Biochemist: Which surface of the target does the binder cover? The target is a transcriptional regulator, or possibly one domain of it, and the design is an 88-residue minibinder.

Target sequence: MSKYEKSCLIRGDGGRAIRGILDRIGDKWSLLIVATLDDSPLRFSQLQTRVTGISQRMLTRTLRNLERDGLVSRTAYAEVPPRVEYELTATGRTLIGPAVTLAEWAVDYNPEIEEHQAAYDARPDRPGRRVTPRDGAL

Starting binder: MEELLDILEKYVKRLKKILKKGDYDDEELKEIAEEGADELNKLPAKDEDEDYIKDYVYSYVAYPEEYEPVVKFLEYVIKLLRKRLKAQ

This is the structural model for those sequences.
Amino acid sequence: MSKYEKSCLIRGDGGRAIRGILDRIGDKWSLLIVATLDDSPLRFSQLQTRVTGISQRMLTRTLRNLERDGLVSRTAYAEVPPRVEYELTATGRTLIGPAVTLAEWAVDYNPEIEEHQAAYDARPDRPGRRVTPRDGAL
Amino acid sequence: MEELLDILEKYVKRLKKILKKGDYDDEELKEIAEEGADELNKLPAKDEDEDYIKDYVYSYVAYPEEYEPVVKFLEYVIKLLRKRLKAQ
């Protein structure tokens, strides 16, 4: 795809579509849930355990949104009581590559990012730092 | 188990009352279900039975169109399990 064509995608109608999708799957949890579903169908409690730190409320909302977008399928098996499992759709599975690539980047660069954050936060005049008279005067 | 059933019964009764009226708003139902799920989530599952019940509840919270059969099933489960606990 030419440089011009890529620029048109980002700025035009394609750009709105890309931003729309990123708004839906660019949150903290959507790609983690997709990656977690890579190996097998999972029940809600299994997903919550494996996606460390996700709240029950956030998981319910994210799963419904992923289902609405056609990235996850939800199946209620006829058992007593019914067992509900979540599984990637064929479309959802296409996100594994991007998700893994992003995760690899995060693992590689998070230590450097944390070092920069610490250095920034240690600056005496950093934006947003509250300076009290006792701290600032001395 | 009894704490789990207390939580479930509280929210099942509220949902059932609204469902019986027949002129409810899906957002009203979801608010009650989400409140119940939040409270339920604060109670760690003690065994696989509790985990399974919690899992079942969570899997339906975002689906108010399914609440009628879910509520009926949960009422059955609550009644059954309370009877079993009293027999012990």

Structural biologist: It covers a patch rich in arginine. The target presents F44, S45, Q56, R57, R64 and E67 on helices, R74 and V84 on strands, and R43, P81 and P82 in loops. The binder meets these mainly with helix 3, flanked by helix 2, a loop and helix 4. Every structure and outcome here comes from computation, with nothing measured in a lab.

Biochemist: What happens with E34N and Y52W in the binder?

Structural biologist: This variant comes out ahead in the prediction and becomes the running best. On helix 2, N34 still touches the target's R57 but loses the salt bridge, which the binder's E31 now makes. On helix 3, W52 keeps the contact with target P81, extends to P82 and hydrogen-bonds to its backbone. Broad aromatic rings suit prolines, though either mutation could account for the gain.

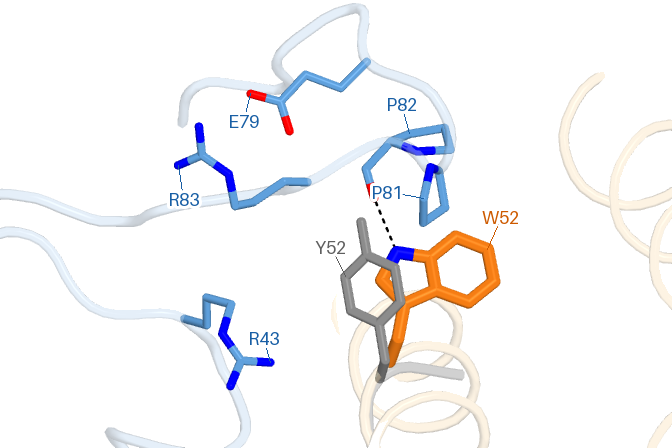
Y52W is shown near target R43, P81, P82 and R83, with the old side chain gray, the new one orange and target residues blue. Dashes in these pictures mark polar contacts in a single prediction; the text counts only contacts that most of the models share.

Biochemist: And adding A37L and D55E?

Structural biologist: The calculation disfavors the pair. In the running best, A37 touches the target's Q56, while D55 on helix 3 forms a salt bridge with target R43 and hydrogen-bonds to both the side chain and backbone of S45. Glutamate keeps the charge but may be too long for that network. The variant has no reliable placement, so its own contacts are unknown.

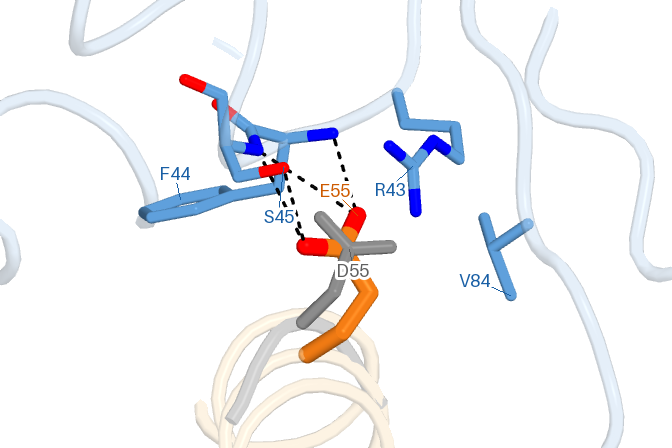
D55E is shown with target R43, F44, S45 and V84.

Biochemist: How about A37K with S59A?

Structural biologist: It falls far behind in the prediction. S59 on helix 3 sits against the target's V84 and has a backbone hydrogen bond with target R74. Alanine removes its hydroxyl, while lysine brings positive charge beside target Q56 and perhaps R57. Either could explain why no dependable complex emerges.

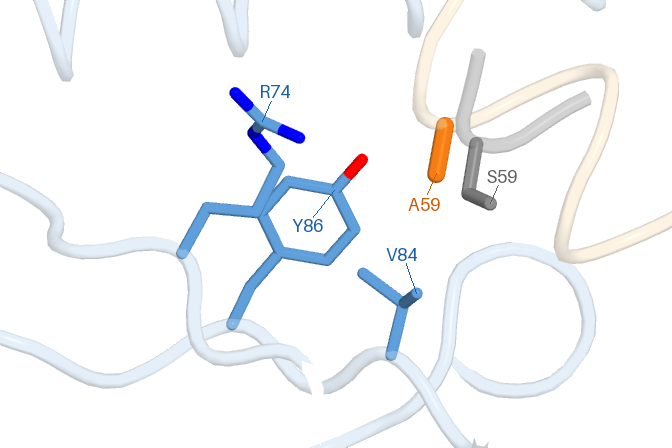
S59A appears beside target R74, V84 and Y86.

Biochemist: What do D51H and S59Y do?

Structural biologist: They are predicted to be very damaging. Histidine removes the helix 3 carboxylate that pairs with the target's R43, and tyrosine puts a large ring where serine lies close against target V84. Crowding is plausible, but it is an inference, since the binder's position becomes uncertain.

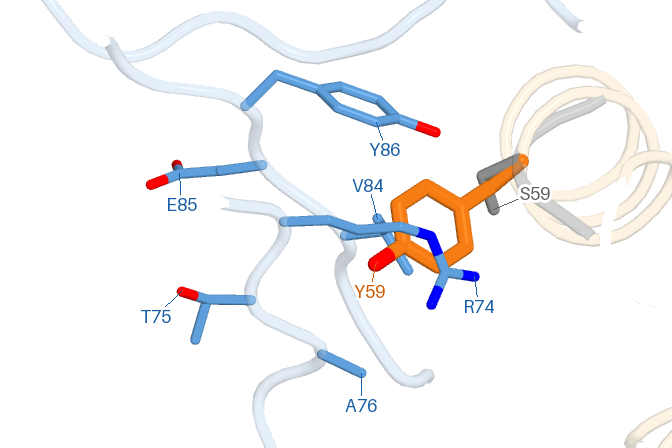
S59Y, laid onto the earlier design's pose, is shown with target R74, V84 and Y86.

Biochemist: And S59W together with Y60Q?

Structural biologist: That variant badly underperforms in silico. Like S59, the binder's Y60 meets the target's strands, resting against R74 and V84. The mutations add bulk at one position and strip an aromatic surface from the next, which may spoil the fit at both. No trustworthy arrangement is available to check that.

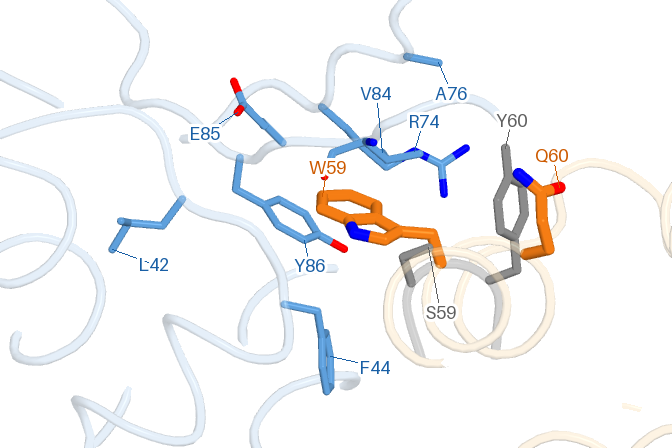
S59W and Y60Q are shown with target residues including F44, R74, V84 and Y86.

Biochemist: What about E31W and Y56M?

Structural biologist: The result is expected to be a much weaker binder. Tryptophan cannot replace E31's salt bridge to the target's R57, and methionine lacks the flat ring that Y56 offers target P82. The modelled complex is too uncertain to say which loss matters more.

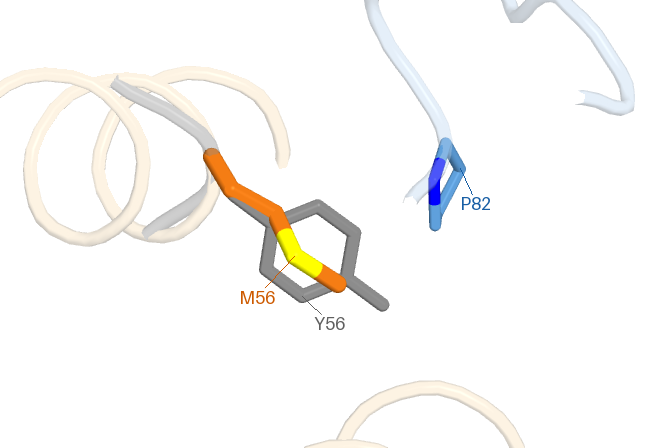
Y56M is drawn next to target P82.

Biochemist: How do D51N and A62E fare?

Structural biologist: They are predicted to be tolerated, with no real change, so the running best stays. N51 only grazes the target's R43 and S45, but the binder's E48 takes up a salt bridge to R43, which may compensate. In the loop, E62 keeps alanine's contacts with target T60 and R64 and adds R61, while losing the backbone hydrogen bond with R64. The binder's A37 also leaves target Q56.

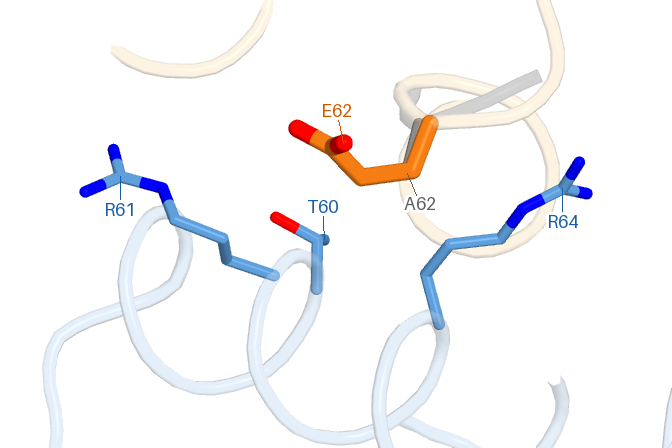
A62E is shown among target T60, R61 and R64.

Biochemist: What comes of D51E with S59L?

Structural biologist: The calculation strongly disfavors it. Glutamate retains the charge that D51 presents to the target's R43, and even neutral asparagine is tolerated there alongside A62E. Suspicion therefore falls on leucine, which may be too bulky beside target R74 and V84, although the new contacts cannot be read reliably.

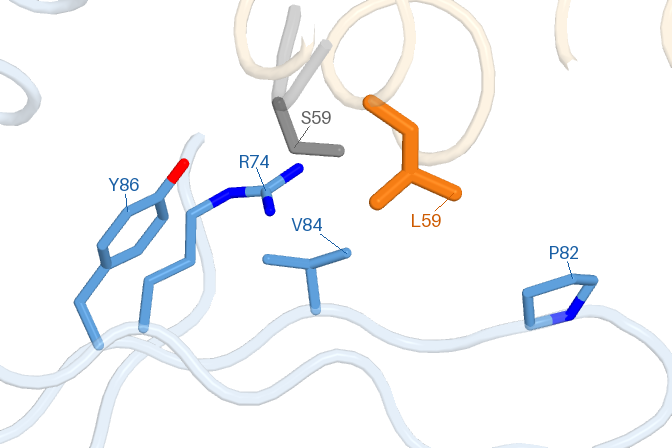
S59L, overlaid on the earlier design's pose, appears with target R74, P82, V84 and Y86.

Biochemist: And N34D with S59Y?

Structural biologist: This one comes out far behind, with no settled binding mode. Aspartate in place of N34 ought to suit the neighbouring target R57 electrostatically. The tyrosine, replacing a small residue against the target's strands, is the likelier cause.

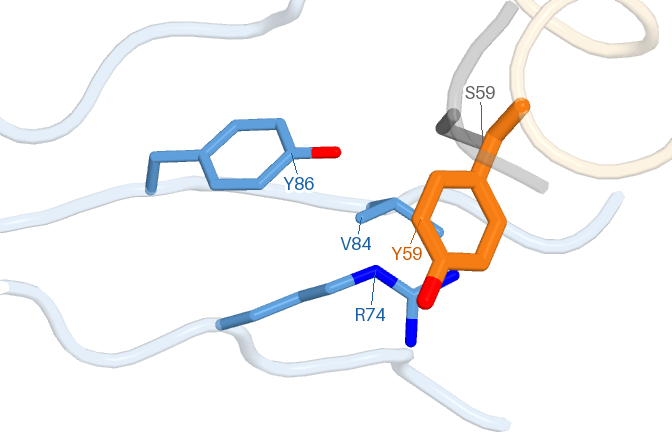
S59Y is placed on the earlier design's pose beside target R74, V84 and Y86.

Biochemist: What if S59Y is paired with W52D?

Structural biologist: Predicted binding is much weaker. Aspartate removes the ring that covers the target's P81 and P82 and sets a charge against nonpolar surface. The binder cannot be placed with any certainty, as in both other S59Y variants. That shared result points to tyrosine without isolating it.

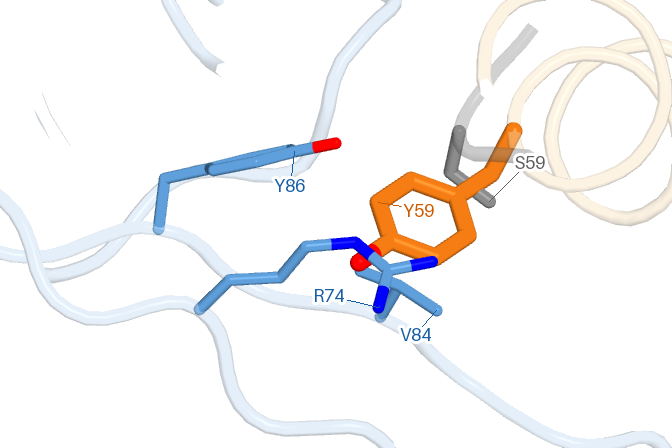
Target R74, V84 and Y86 are drawn around S59Y, laid onto the earlier design's pose.

Biochemist: How does N41K with D51Q compare?

Structural biologist: It underperforms by a wide margin in silico. N41 on helix 2 only brushes the target's Q48, and Q51 gives up the charge that pairs with target R43. Adding a lysine while removing an acid may be unwelcome against so many arginines, but there is no reliable complex to confirm it.

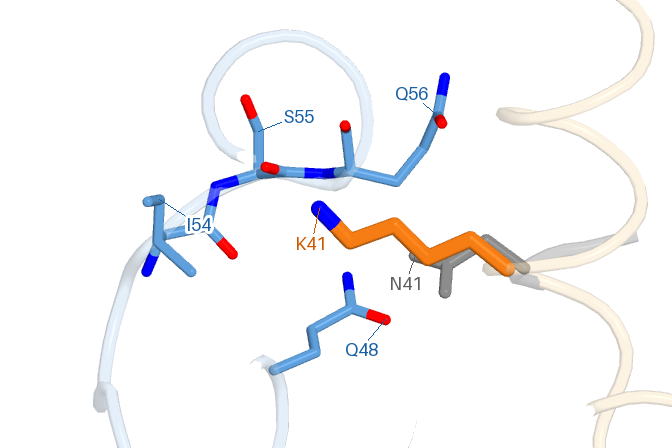
N41K, set on the earlier design's pose, is shown with target Q48, I54, S55 and Q56.

Biochemist: And N41M with D55R?

Structural biologist: The pair is predicted to be severely damaging and leaves the docking unresolved. Arginine reverses the charge facing the target's R43 and is poorly suited to reproduce D55's hydrogen bonds to target S45. That seems more consequential than methionine at a marginal contact, though the two aren't separated.

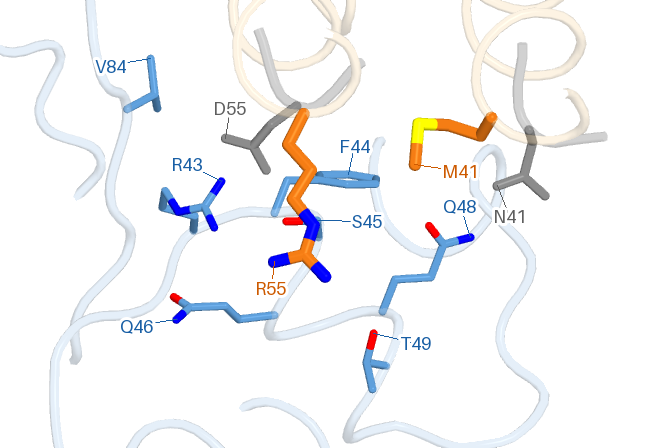
D55R and N41M, laid onto the earlier design's pose, appear with target R43, F44, S45 and Q48.

Biochemist: What is the effect of E31Q and P64Y?

Structural biologist: They are heavily disfavored by the calculation. Glutamine neutralizes the binder's partner for target R57. The binder's P64 has only a glancing contact with the target's R64, but proline may help shape the start of helix 4. With no credible placement for the variant, the contacts leave the size of this drop unexplained.

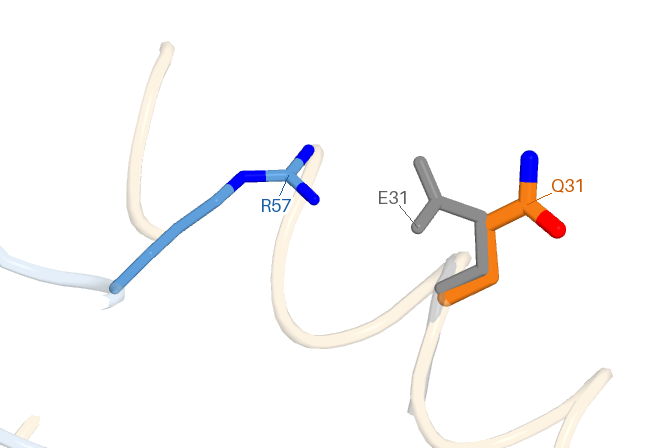
E31Q is overlaid on the earlier design's pose near target R57.

Biochemist: What about W52T and D55H?

Structural biologist: The prediction puts them far behind and finds no convincing complex. Threonine is probably too small to cover the target's P81 and P82 as W52 does, and histidine lacks D55's negative charge for target R43. Every replacement of D55 so far accompanies a loss, always with a second mutation present.

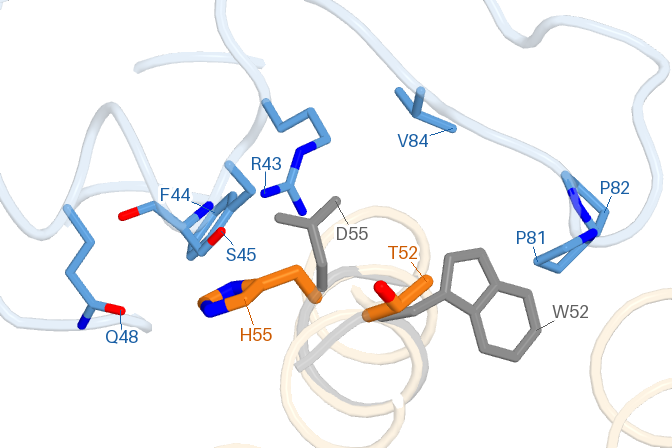
D55H and W52T, on the earlier design's pose, are shown with target R43, S45, P81 and P82.

Biochemist: And D51Q with L81M?

Structural biologist: This variant is expected to be a stronger binder, and both mutations join the running best. Q51 trades the salt bridge with target R43 for contact with S45, and the binder's E48 pairs with R43 instead. On helix 4, L81 has no steady target contact, whereas the longer, flexible M81 reaches the target's V80. The binder's D49 also gains target P81, and W52 gains target R43. Lost are the binder's E31 bridge to target R57, its A37 contact with target Q56 and its W52 hydrogen bond to target P82.

The new nonpolar contact may help, but neither mutation can take the credit alone. Since D51Q is acceptable here, N41K looks the likelier problem in the earlier pairing.

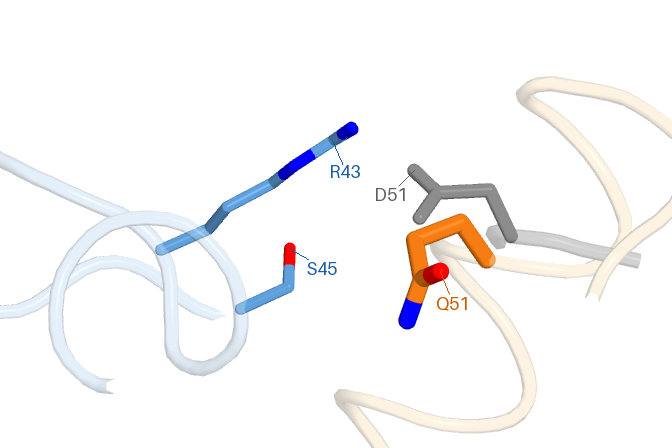
D51Q is shown beside target R43 and S45.

Biochemist: How do E65Y and E66Q turn out?

Structural biologist: They greatly underperform the new running best in silico. These helix 4 glutamates form salt bridges with the target, E65 with R64 and E66 with R74. Both replacements are neutral, and losing the two charge pairs together could explain why the binder no longer finds a well-defined position.

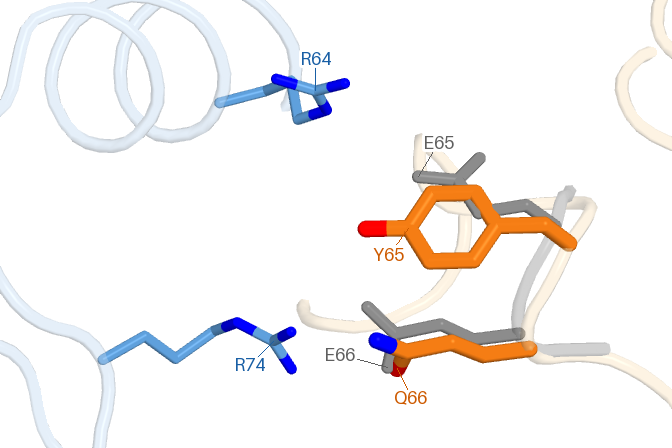
E65Y and E66Q appear with target R64 and R74.

Biochemist: What happens with W52Y and L80E?

Structural biologist: The calculation favors this variant, which becomes the running best. Y52 touches the same target residues as the tryptophan it replaces, now R43, P81 and R83, so the smaller ring appears sufficient. On helix 4, L80 rests on the target's V80, while E80 hardly reaches it. The binder's S59 regains a backbone hydrogen bond with target R74, and D55 sits less closely against target R43 while keeping its salt bridge. These contacts don't clearly explain the gain, though extra negative charge may suit this basic surface.

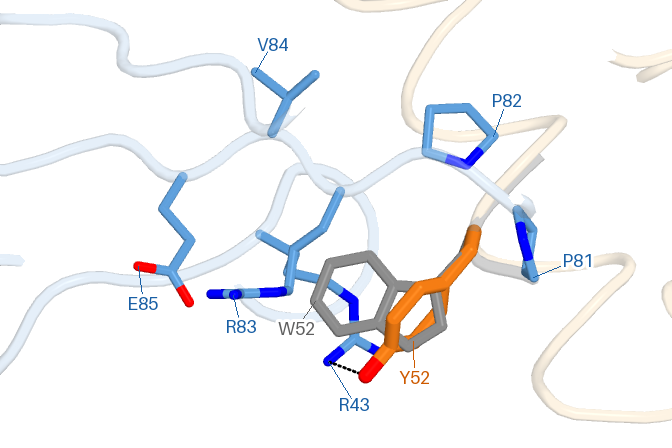
W52Y is drawn with target R43, P81, P82 and R83.

Biochemist: And N34F with F73V?

Structural biologist: It comes out about level in the prediction, and neither mutation is carried forward. F34 keeps the contact with the target's R57 and adds T60. On helix 4, F73 lies against target A78 and P82, whereas the smaller valine only skims P82. The binder's V61 gains target T60, its V77 and M81 gain target P81, and its E48 loses the bridge to target R43. The gains and losses may cancel.

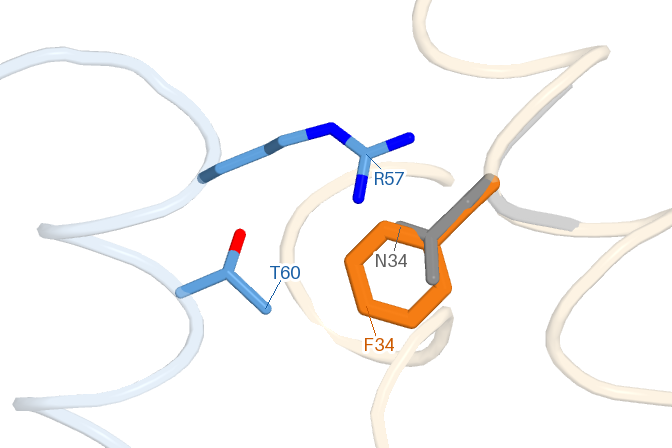
N34F is shown next to target R57 and T60.

Biochemist: Which design is best overall?

Structural biologist: The one carrying E34N, D51Q, L80E and L81M, with position 52 back at its starting tyrosine. It comes out far ahead of the start in the prediction, and its interface is modelled with confidence.

Its sequence is: MEELLDILEKYVKRLKKILKKGDYDDEELKEIANEGADELNKLPAKDEDEQYIKDYVYSYVAYPEEYEPVVKFLEYVIKEMRKRLKAQ

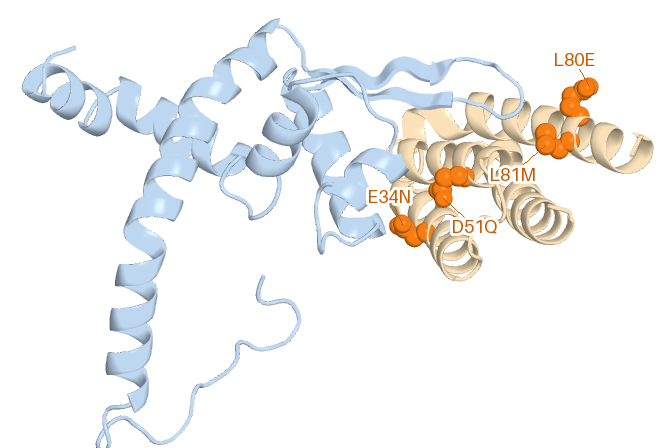
The whole final complex is shown with the target pale blue, the binder pale orange and side chains that differ from the start as orange spheres.

Biochemist: So what does this target want from a binder?

Structural biologist: The predictions favor acids facing its arginines. In the best design, the binder's D38 pairs with target R57, E48 and D55 with target R43, E65 with target R64, and E66 with target R74. Aspartate seems especially suited to position 55, where it also hydrogen-bonds to target S45. Positions 34 and 51 can be neutral, apparently because other acids serve the same arginines.

They also favor keeping the small serine at binder position 59, against target V84 and Y86, with tyrosines around it at 56, 58, 60 and 63. The target's loop from V80 to P82 is best met by an aromatic ring at binder position 52 and nonpolar helix 4 side chains such as V77 and M81.

The calculations argue against bulk at 59, replacing D55, small polar residues at 52, lysine at 37 or 41, and neutralizing E65 and E66 together. Because the mutations all come in pairs, each preference at a single position remains an inference, best supported at 55 and 59, where several different replacements point the same way.